# Side-chain swaps in a nanobody against IraM

Target, the anti-adapter protein IraM of Enterobacteriaceae: MQWNIENSLVCPVTGTGFSVAASAKNLKLIIWYNGDYFLRVGSVINITKNEVLINGKPGDLQVIHAFPYTETLWSTFSRYIDCPGNLNPMLLICNRRSVCKFALCPYGTRQKRPQ

Starting nanobody, numbered sequentially along the chain: QVQLQESGGGLVQAGGSLRLSCAASGRTSSIFETGWYRQAPGKEREFVATIYKPGITDYADSVKGRFTISRDNAKNTVYLQMNSLKPEDTAVYYCAALYYELDLEEPGILEYSEYWGQGTQVTVSS

Structure prediction before any mutation:
Amino acid sequence: MQWNIENSLVCPVTGTGFSVAASAKNLKLIIWYNGDYFLRVGSVINITKNEVLINGKPGDLQVIHAFPYTETLWSTFSRYIDCPGNLNPMLLICNRRSVCKFALCPYGTRQKRPQ
Amino acid sequence: QVQLQESGGGLVQAGGSLRLSCAASGRTSSIFETGWYRQAPGKEREFVATIYKPGITDYADSVKGRFTISRDNAKNTVYLQMNSLKPEDTAVYYCAALYYELDLEEPGILEYSEYWGQGTQVTVSS
């Protein structure tokens, strides 16, 4: 099944991602996943029994759980998940490094340098 | 195949505290949400608090800052810590678990179920 990614959140406390995935059949889900991938808006994924294809290529992305999409549920997750990059993806320096479980920031932000 | 057992209700004076417990048994791995609802006499059942599978929580405005929902995965138990209780909090409190499975390859809800406890009375006196 092909899914188009319409929105995404980095969850730094767990080292996981949440994305809104939409199919051509008017089905929308929130997917909760881990792996070395963060699904950007505009990504296309295909999910099969044994693998996930990300933009046509195999990826080490593991779906933990999926939720029926509602605006209320997504808004709840967005308010709860506290990653500065979710609000400002162009952020160059992140001050939340002590709580973030990502070894490499999905937004590419850098650790704040001491002065 | 999910059963919920509530405990911890009782009579308490205003300003006091209670902790409700909701122990789940059966096929608990597919529960995506466990929450608390309450119903006062003559009123509709209302949402109180919920905890989602990733550990994300939400609260009704009337209980924010006073109530805390938490979960112990080893015991399959969800707790509602109720502090600064008011007479308006008097109700039967119900635990509910929402269970579903999805097939992401051929999308659609394969199974959807709501499981409810029997309720526990909370009475807050003036």

All structures and binding outcomes were predicted from modeled complexes, not measured.

## 1. Tyr100 to Asp, Pro107 to Trp

Swapping Tyr100 to Asp and Pro107 to Trp in the binder's CDR3 ranked lower than the starting design, which remained the incumbent. Tyr100 had lain against target Ala66, Phe67 and Pro68, hydrogen-bonding to that strand's backbone, while Pro107 met target Met1, Trp3 and Leu27. The candidate could not be placed reliably. Charge beside a nonpolar strand may have been costly, but neither swap was isolated.

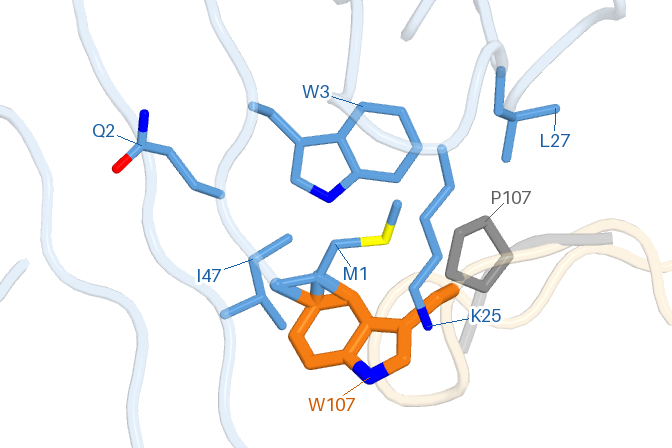
Pro107 to Trp near target Met1, Trp3 and Leu27, with the old side chain gray, the new orange and target residues blue. Here and below, any dashes link polar atoms that lie close in one sampled model; the text goes by what most predictions agree on, which may be fewer bonds.

## 2. Thr57 to Lys

Thr57 to Lys in the binder's CDR2 left the ranking about level and was not kept. Threonine had only grazed target Thr76 and Tyr80. Lysine rested against Tyr80, but this closer contact with the helix brought no predicted benefit.

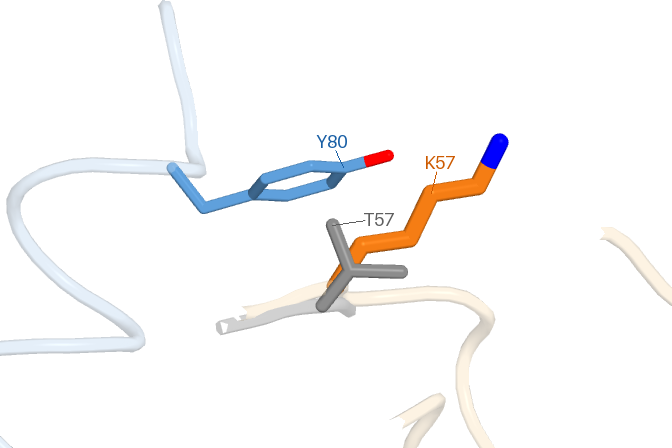
Thr57 to Lys beside target Tyr80.

## 3. Tyr52 to Leu, Thr57 to Leu

Together, the CDR2 swaps Tyr52 to Leu and Thr57 to Leu were expected to hurt. Binder Tyr52 had covered Leu73 and Phe77 on the target helix, and the new contacts were uncertain. Since position 57 had tolerated lysine, losing the aromatic ring seemed the likelier cause.

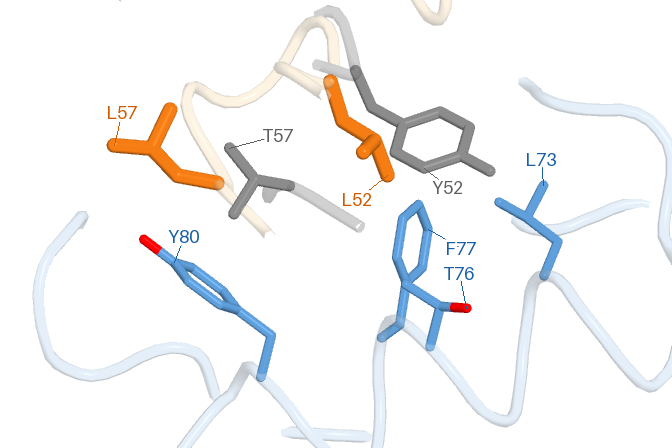
Tyr52 to Leu and Thr57 to Leu near target Leu73, Thr76, Phe77 and Tyr80.

## 4. Gly108 to Arg

With Gly108 to Arg in CDR3, the candidate ranked higher and became the incumbent. Arginine, like glycine, merely brushed target Leu27. Nearby, binder Pro107 gained contact with target Ser23 and binder Ile109 with target Leu27, while binder Leu104 left target Val63. Replacing a flexible glycine may have helped indirectly, by adjusting the loop's shape.

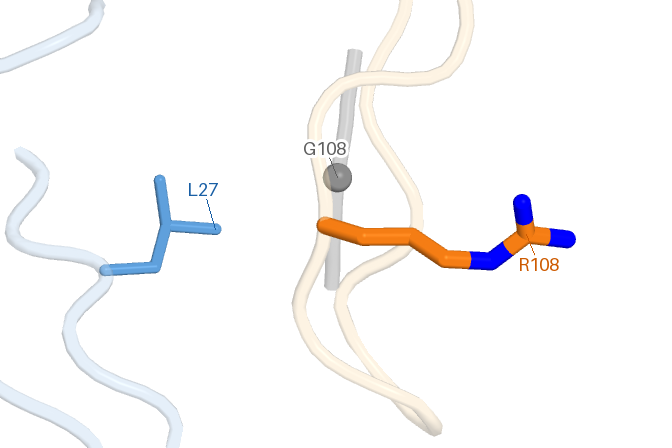
Gly108 to Arg beside target Leu27.

## 5. Lys53 to His, Ile56 to Val

Combining Lys53 to His and Ile56 to Val in CDR2 ranked far lower than the new incumbent. The lysine had lain along target His65 and Phe67, and the isoleucine against target Phe77, Tyr80 and Ile81. No dependable binding arrangement emerged. Both replacements had shorter reach, so either could have loosened the packing.

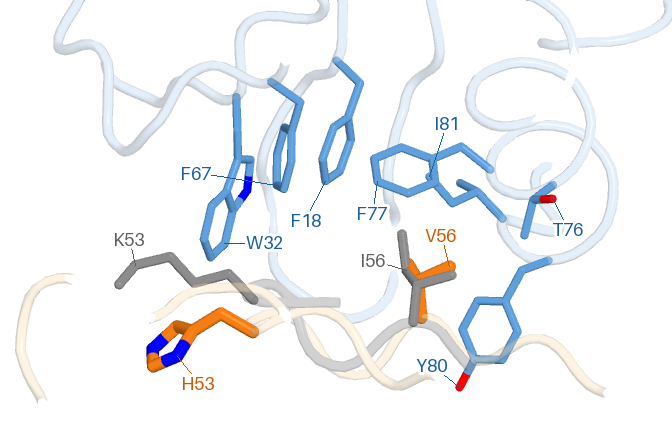
Lys53 to His and Ile56 to Val near target Phe67, Phe77, Tyr80 and Ile81.

## 6. Pro54 to Tyr, Glu105 to Tyr

Pro54 to Tyr in CDR2, paired with Glu105 to Tyr in CDR3, was expected to hurt severely. The proline had nestled among target Phe18, Trp32 and Phe67. The glutamate had touched target Thr48 and Lys49, hydrogen-bonding to the latter's backbone. Tyrosine may have crowded the aromatic cluster, although an uncertain complex and simultaneous swaps left the cause open.

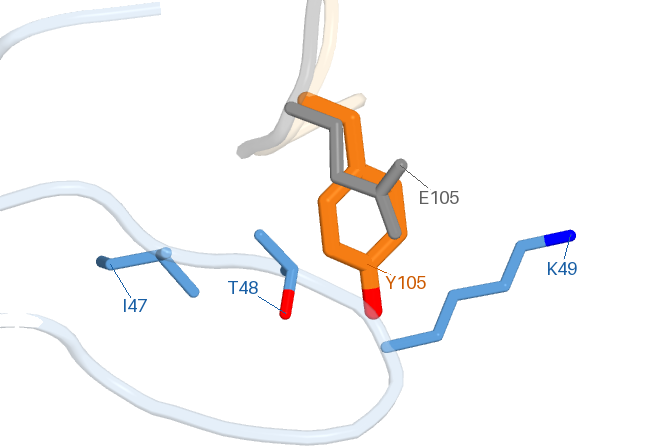
Glu105 to Tyr near target Ile47, Thr48 and Lys49.

## 7. Glu106 to Trp

The single CDR3 swap Glu106 to Trp ranked far lower. Glutamate had formed a salt bridge with Lys25 in a target loop, which neutral tryptophan could not reproduce. The new geometry was unresolved, so lost charge pairing and added bulk were both plausible explanations.

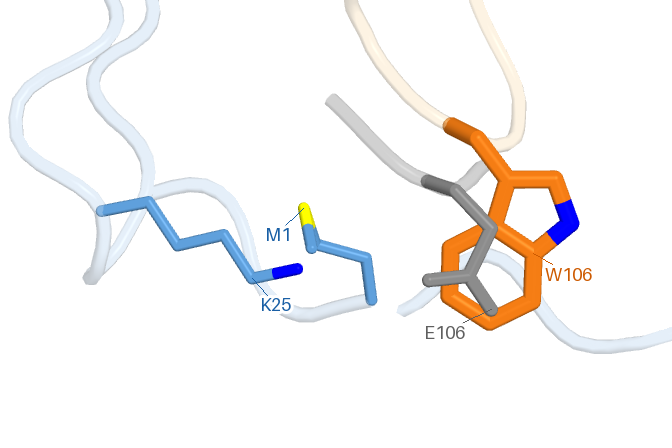
Glu106 to Trp near target Met1 and Lys25.

## 8. Lys53 to Leu, Pro54 to Ala

A candidate carrying Lys53 to Leu and Pro54 to Ala ranked lower. In the incumbent, these CDR2 neighbors together covered target His65, Phe67, Phe18 and Trp32, but their replacements could not be positioned with confidence. Alanine offered less surface and rigidity than proline, and leucine lacked lysine's length and charge. Either difference might have mattered.

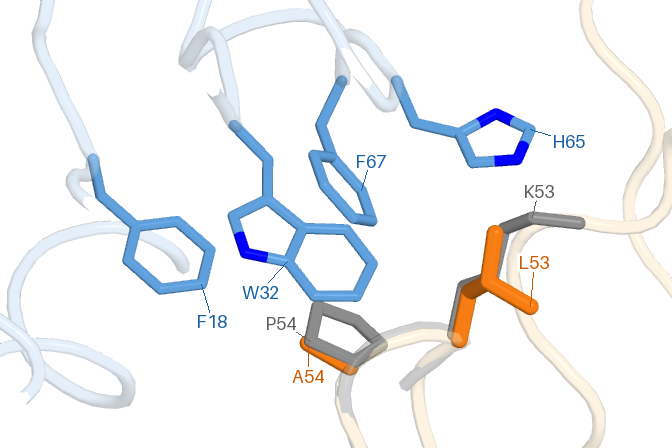
Lys53 to Leu and Pro54 to Ala near target Phe18, Trp32, His65 and Phe67.

## 9. Pro54 to Ile

On its own, binder Pro54 to Ile was expected to hurt greatly. Proline's fit against target Phe18, Trp32 and Phe67 gave way to an ill-defined complex. Hydrophobicity alone was apparently insufficient, suggesting that the compact ring or its restraint on the CDR2 backbone mattered.

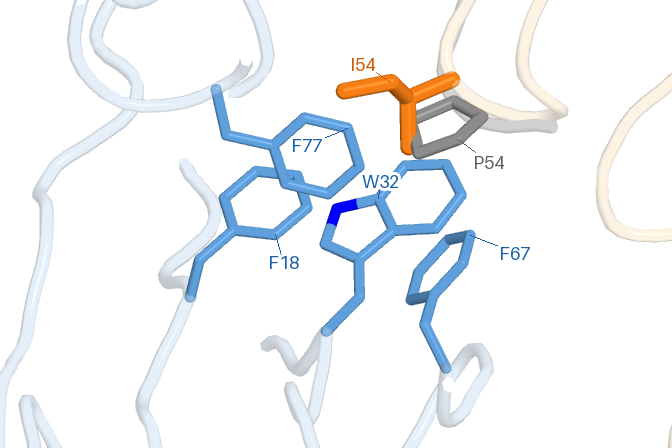
Pro54 to Ile among target Phe18, Trp32, Phe67 and Phe77.

## 10. Ile56 to Trp, Glu105 to Asp

Swapping binder Ile56 to Trp and Glu105 to Asp lowered the ranking. The new contacts could not be established. Tryptophan may have been too large for isoleucine's place against target Phe77, Tyr80 and Ile81, or aspartate too short to keep the hydrogen bond to the backbone of target Lys49.

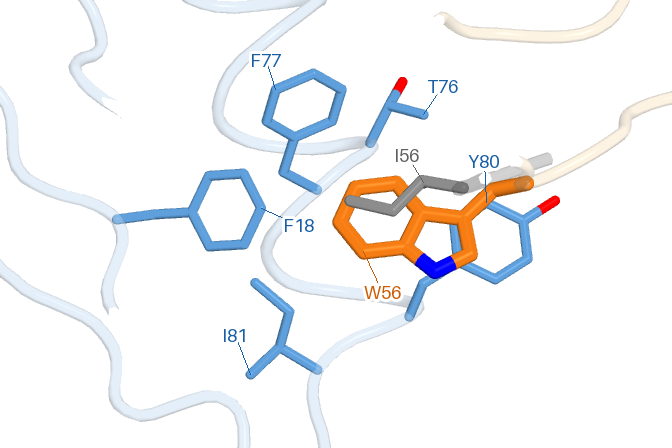
Ile56 to Trp near target Phe77, Tyr80 and Ile81.

## 11. Tyr100 to Phe, Pro107 to Glu

Tyr100 to Phe and Pro107 to Glu in CDR3 were jointly expected to help, and both were carried forward. In the outgoing incumbent, Tyr100 had rested only on target Pro68, whereas phenylalanine also reached Leu29, Ala66 and Phe67. Glu107 retained proline's contact with target Met1 and Trp3, exchanged Leu27 for Lys25, and hydrogen-bonded to Ser23.

Elsewhere, binder Tyr112 gained contact with target Pro68, while binder Gly55 lost its backbone hydrogen bond to target Tyr80. A ring without a hydroxyl plausibly suited the nonpolar strands, and glutamate the polar serine and lysine, but neither swap could be credited alone.

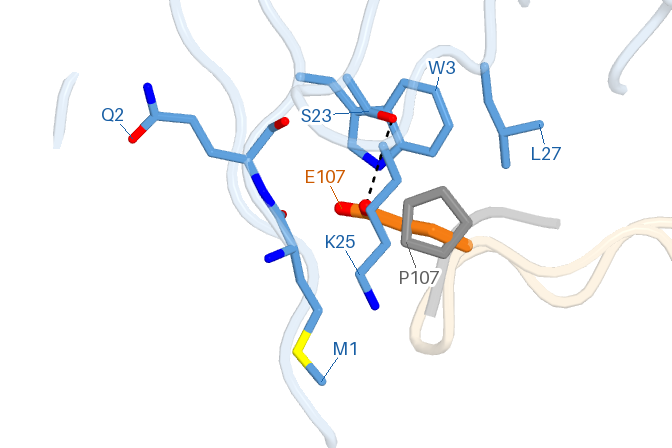
Pro107 to Glu near target Met1, Trp3, Ser23 and Lys25.

## 12. Asp58 to Val

Asp58 to Val in CDR2 was expected to make little difference, and the incumbent stood. A salt bridge to target Arg79 was replaced by packing against target Tyr80. The interactions may have been of similar value, or both minor.

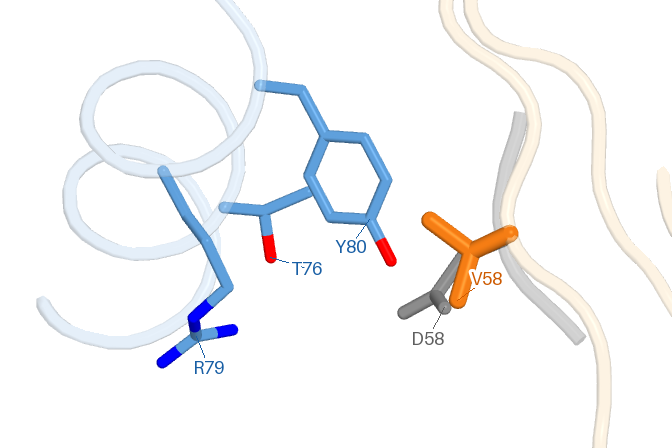
Asp58 to Val near target Thr76, Arg79 and Tyr80.

## 13. Tyr52 to Asp, Ile56 to Thr

With Tyr52 to Asp and Ile56 to Thr, the binder ranked far lower. The tyrosine had contacted target Leu73, Thr76 and Phe77, and the isoleucine target Phe77, Tyr80 and Ile81. No trustworthy placement was obtained. Smaller, more polar side chains probably matched this largely hydrophobic helix face poorly.

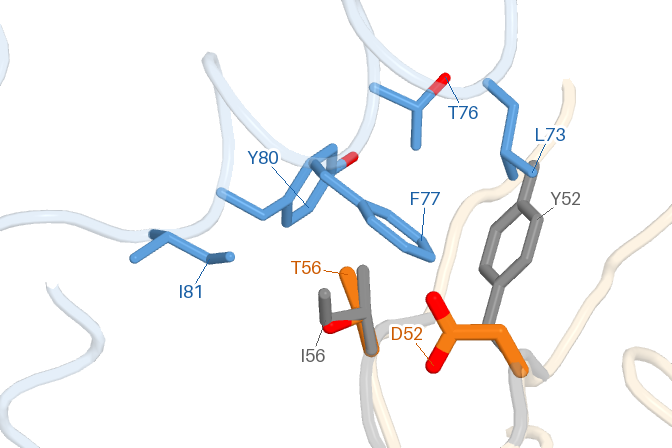
Tyr52 to Asp and Ile56 to Thr, overlaid on the incumbent's pose, near target Leu73, Phe77 and Tyr80.

## 14. Tyr52 to Gln

Binder Tyr52 to Gln alone was expected to hurt substantially. Glutamine still reached target Leu73 and Phe77 but lost Thr76. Touching the helix thus seemed insufficient without the broad surface of an aromatic ring.

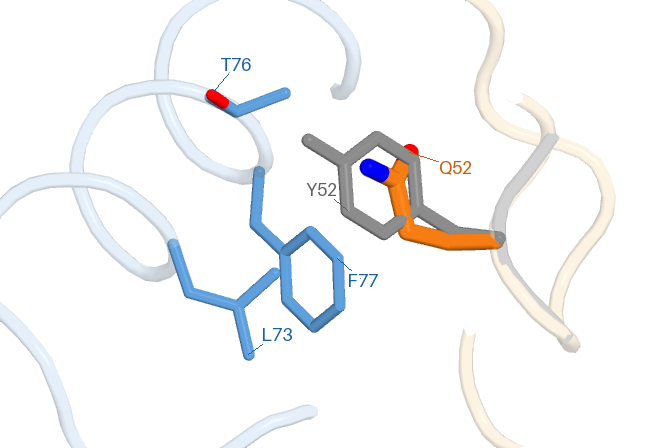
Tyr52 to Gln beside target Leu73, Thr76 and Phe77.

## 15. Leu102 to Val

Leu102 to Val in CDR3 ranked higher, giving a new incumbent. Both side chains contacted target Leu29. Binder Leu104 gained a backbone hydrogen bond to target Trp3, and binder Glu107 settled against target Ser23. Meanwhile, binder Ile56 parted from target Ile81, and binder Asp58 lost its salt bridge. The smaller, beta-branched valine may have let CDR3 sit more snugly.

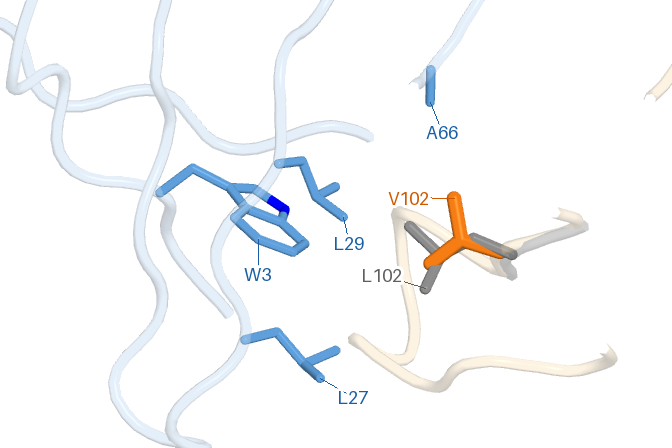
Leu102 to Val near target Trp3, Leu27, Leu29 and Ala66.

## 16. Ser29 to Leu, Lys53 to Arg

Pairing Ser29 to Leu in CDR1 with Lys53 to Arg in CDR2 ranked far lower. Serine had skimmed target His65, and leucine made no lasting contact. Arginine stayed against His65 and added a hydrogen bond, but lost lysine's contact with target Phe67. Binder Phe32 also came away from target Phe67 and Pro68. The lost packing may have outweighed the new bond, though neither swap was tested separately.

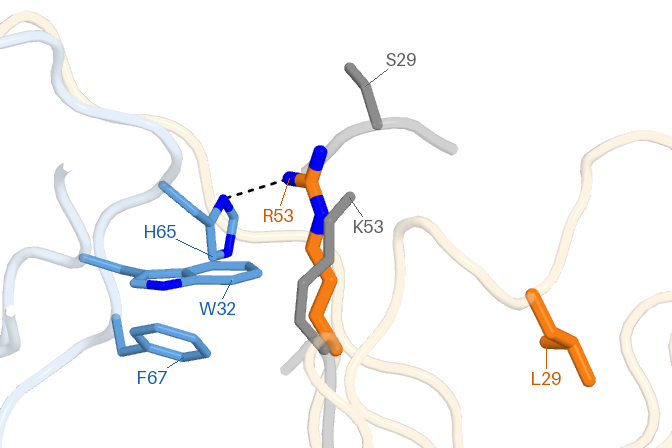
Ser29 to Leu and Lys53 to Arg, shown with target Trp32, His65 and Phe67.

## 17. Tyr112 to Val

The CDR3 swap Tyr112 to Val was expected to hurt. Tyrosine had leaned on target Pro68, whereas valine had no consistent partner, probably for lack of reach. Binder Lys53 gained a hydrogen bond to target His65, and binder Ile56 regained target Ile81, without making up the difference.

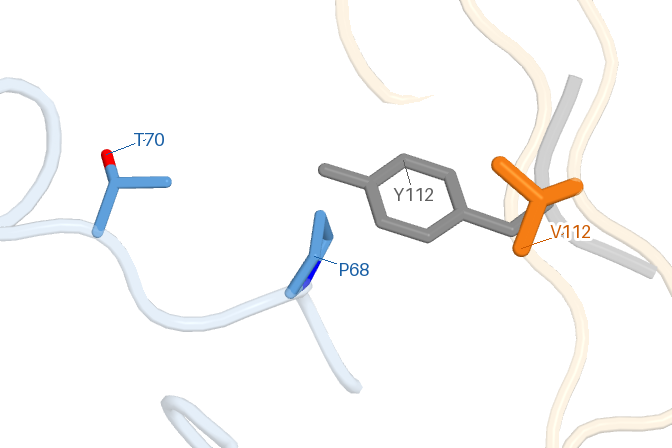
Tyr112 to Val near target Pro68 and Thr70.

## 18. Ser30 to Tyr

Ser30 to Tyr in CDR1 ranked about even with the incumbent and was not adopted. Both residues made only glancing contact with target His65, suggesting that the added ring found little to engage.

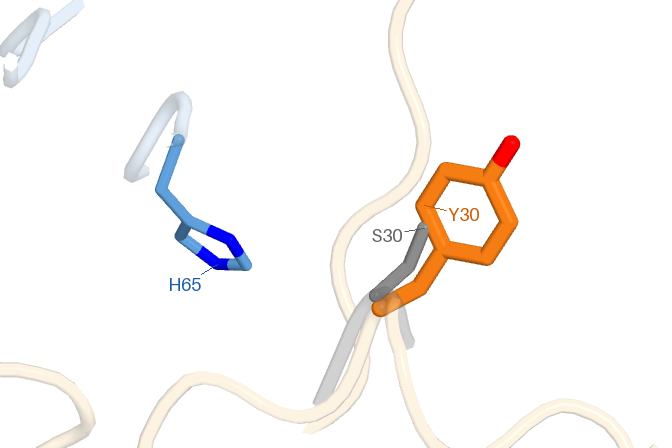
Ser30 to Tyr beside target His65.

## The final design and what IraM favored

The best design carried Tyr100 to Phe, Leu102 to Val, Pro107 to Glu and Gly108 to Arg. It ranked far higher than the start, with a confidently predicted interface.

Final sequence: QVQLQESGGGLVQAGGSLRLSCAASGRTSSIFETGWYRQAPGKEREFVATIYKPGITDYADSVKGRFTISRDNAKNTVYLQMNSLKPEDTAVYYCAALYFEVDLEEERILEYSEYWGQGTQVTVSS

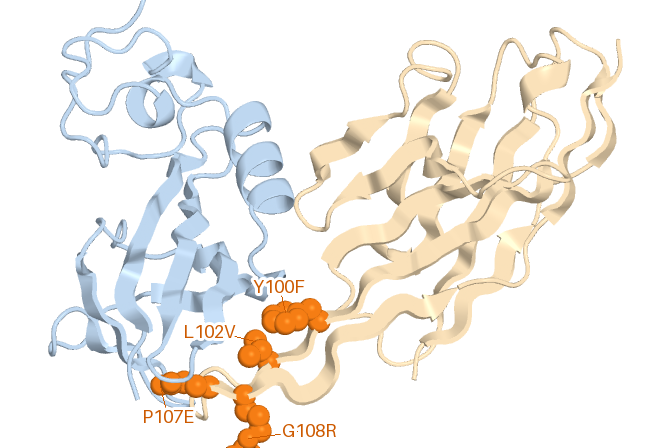
The final complex, with the target pale blue, the binder pale orange and side chains differing from the start as orange spheres.

In the binder's CDR2, the predictions favored aromatic Tyr52 against the target helix and compact Pro54 among target Phe18, Trp32, Phe67 and Phe77. Paired swaps also supported keeping the long Lys53 beside target His65 and Phe67, and the medium-sized, hydrophobic Ile56 against target Phe77 and Tyr80.

In CDR3, they favored aromatic Phe100 and Tyr112 around target Pro68, small nonpolar Val102 at target Leu29, and acidic Glu106 and Glu107 near target Lys25, although Phe100 and Glu107 were assessed only together. Binder Leu104 supplied hydrophobic contact with target Trp3, Ile47 and Val63, while binder Arg108 appeared to act through its neighbors.

Binder positions 30, 57 and 58 were indifferent to the single swaps tried. The predictions argued against replacing the binder's Pro54, removing its aromatic rings at 52 or 112, or trading its acid at 106 for a bulky neutral side chain.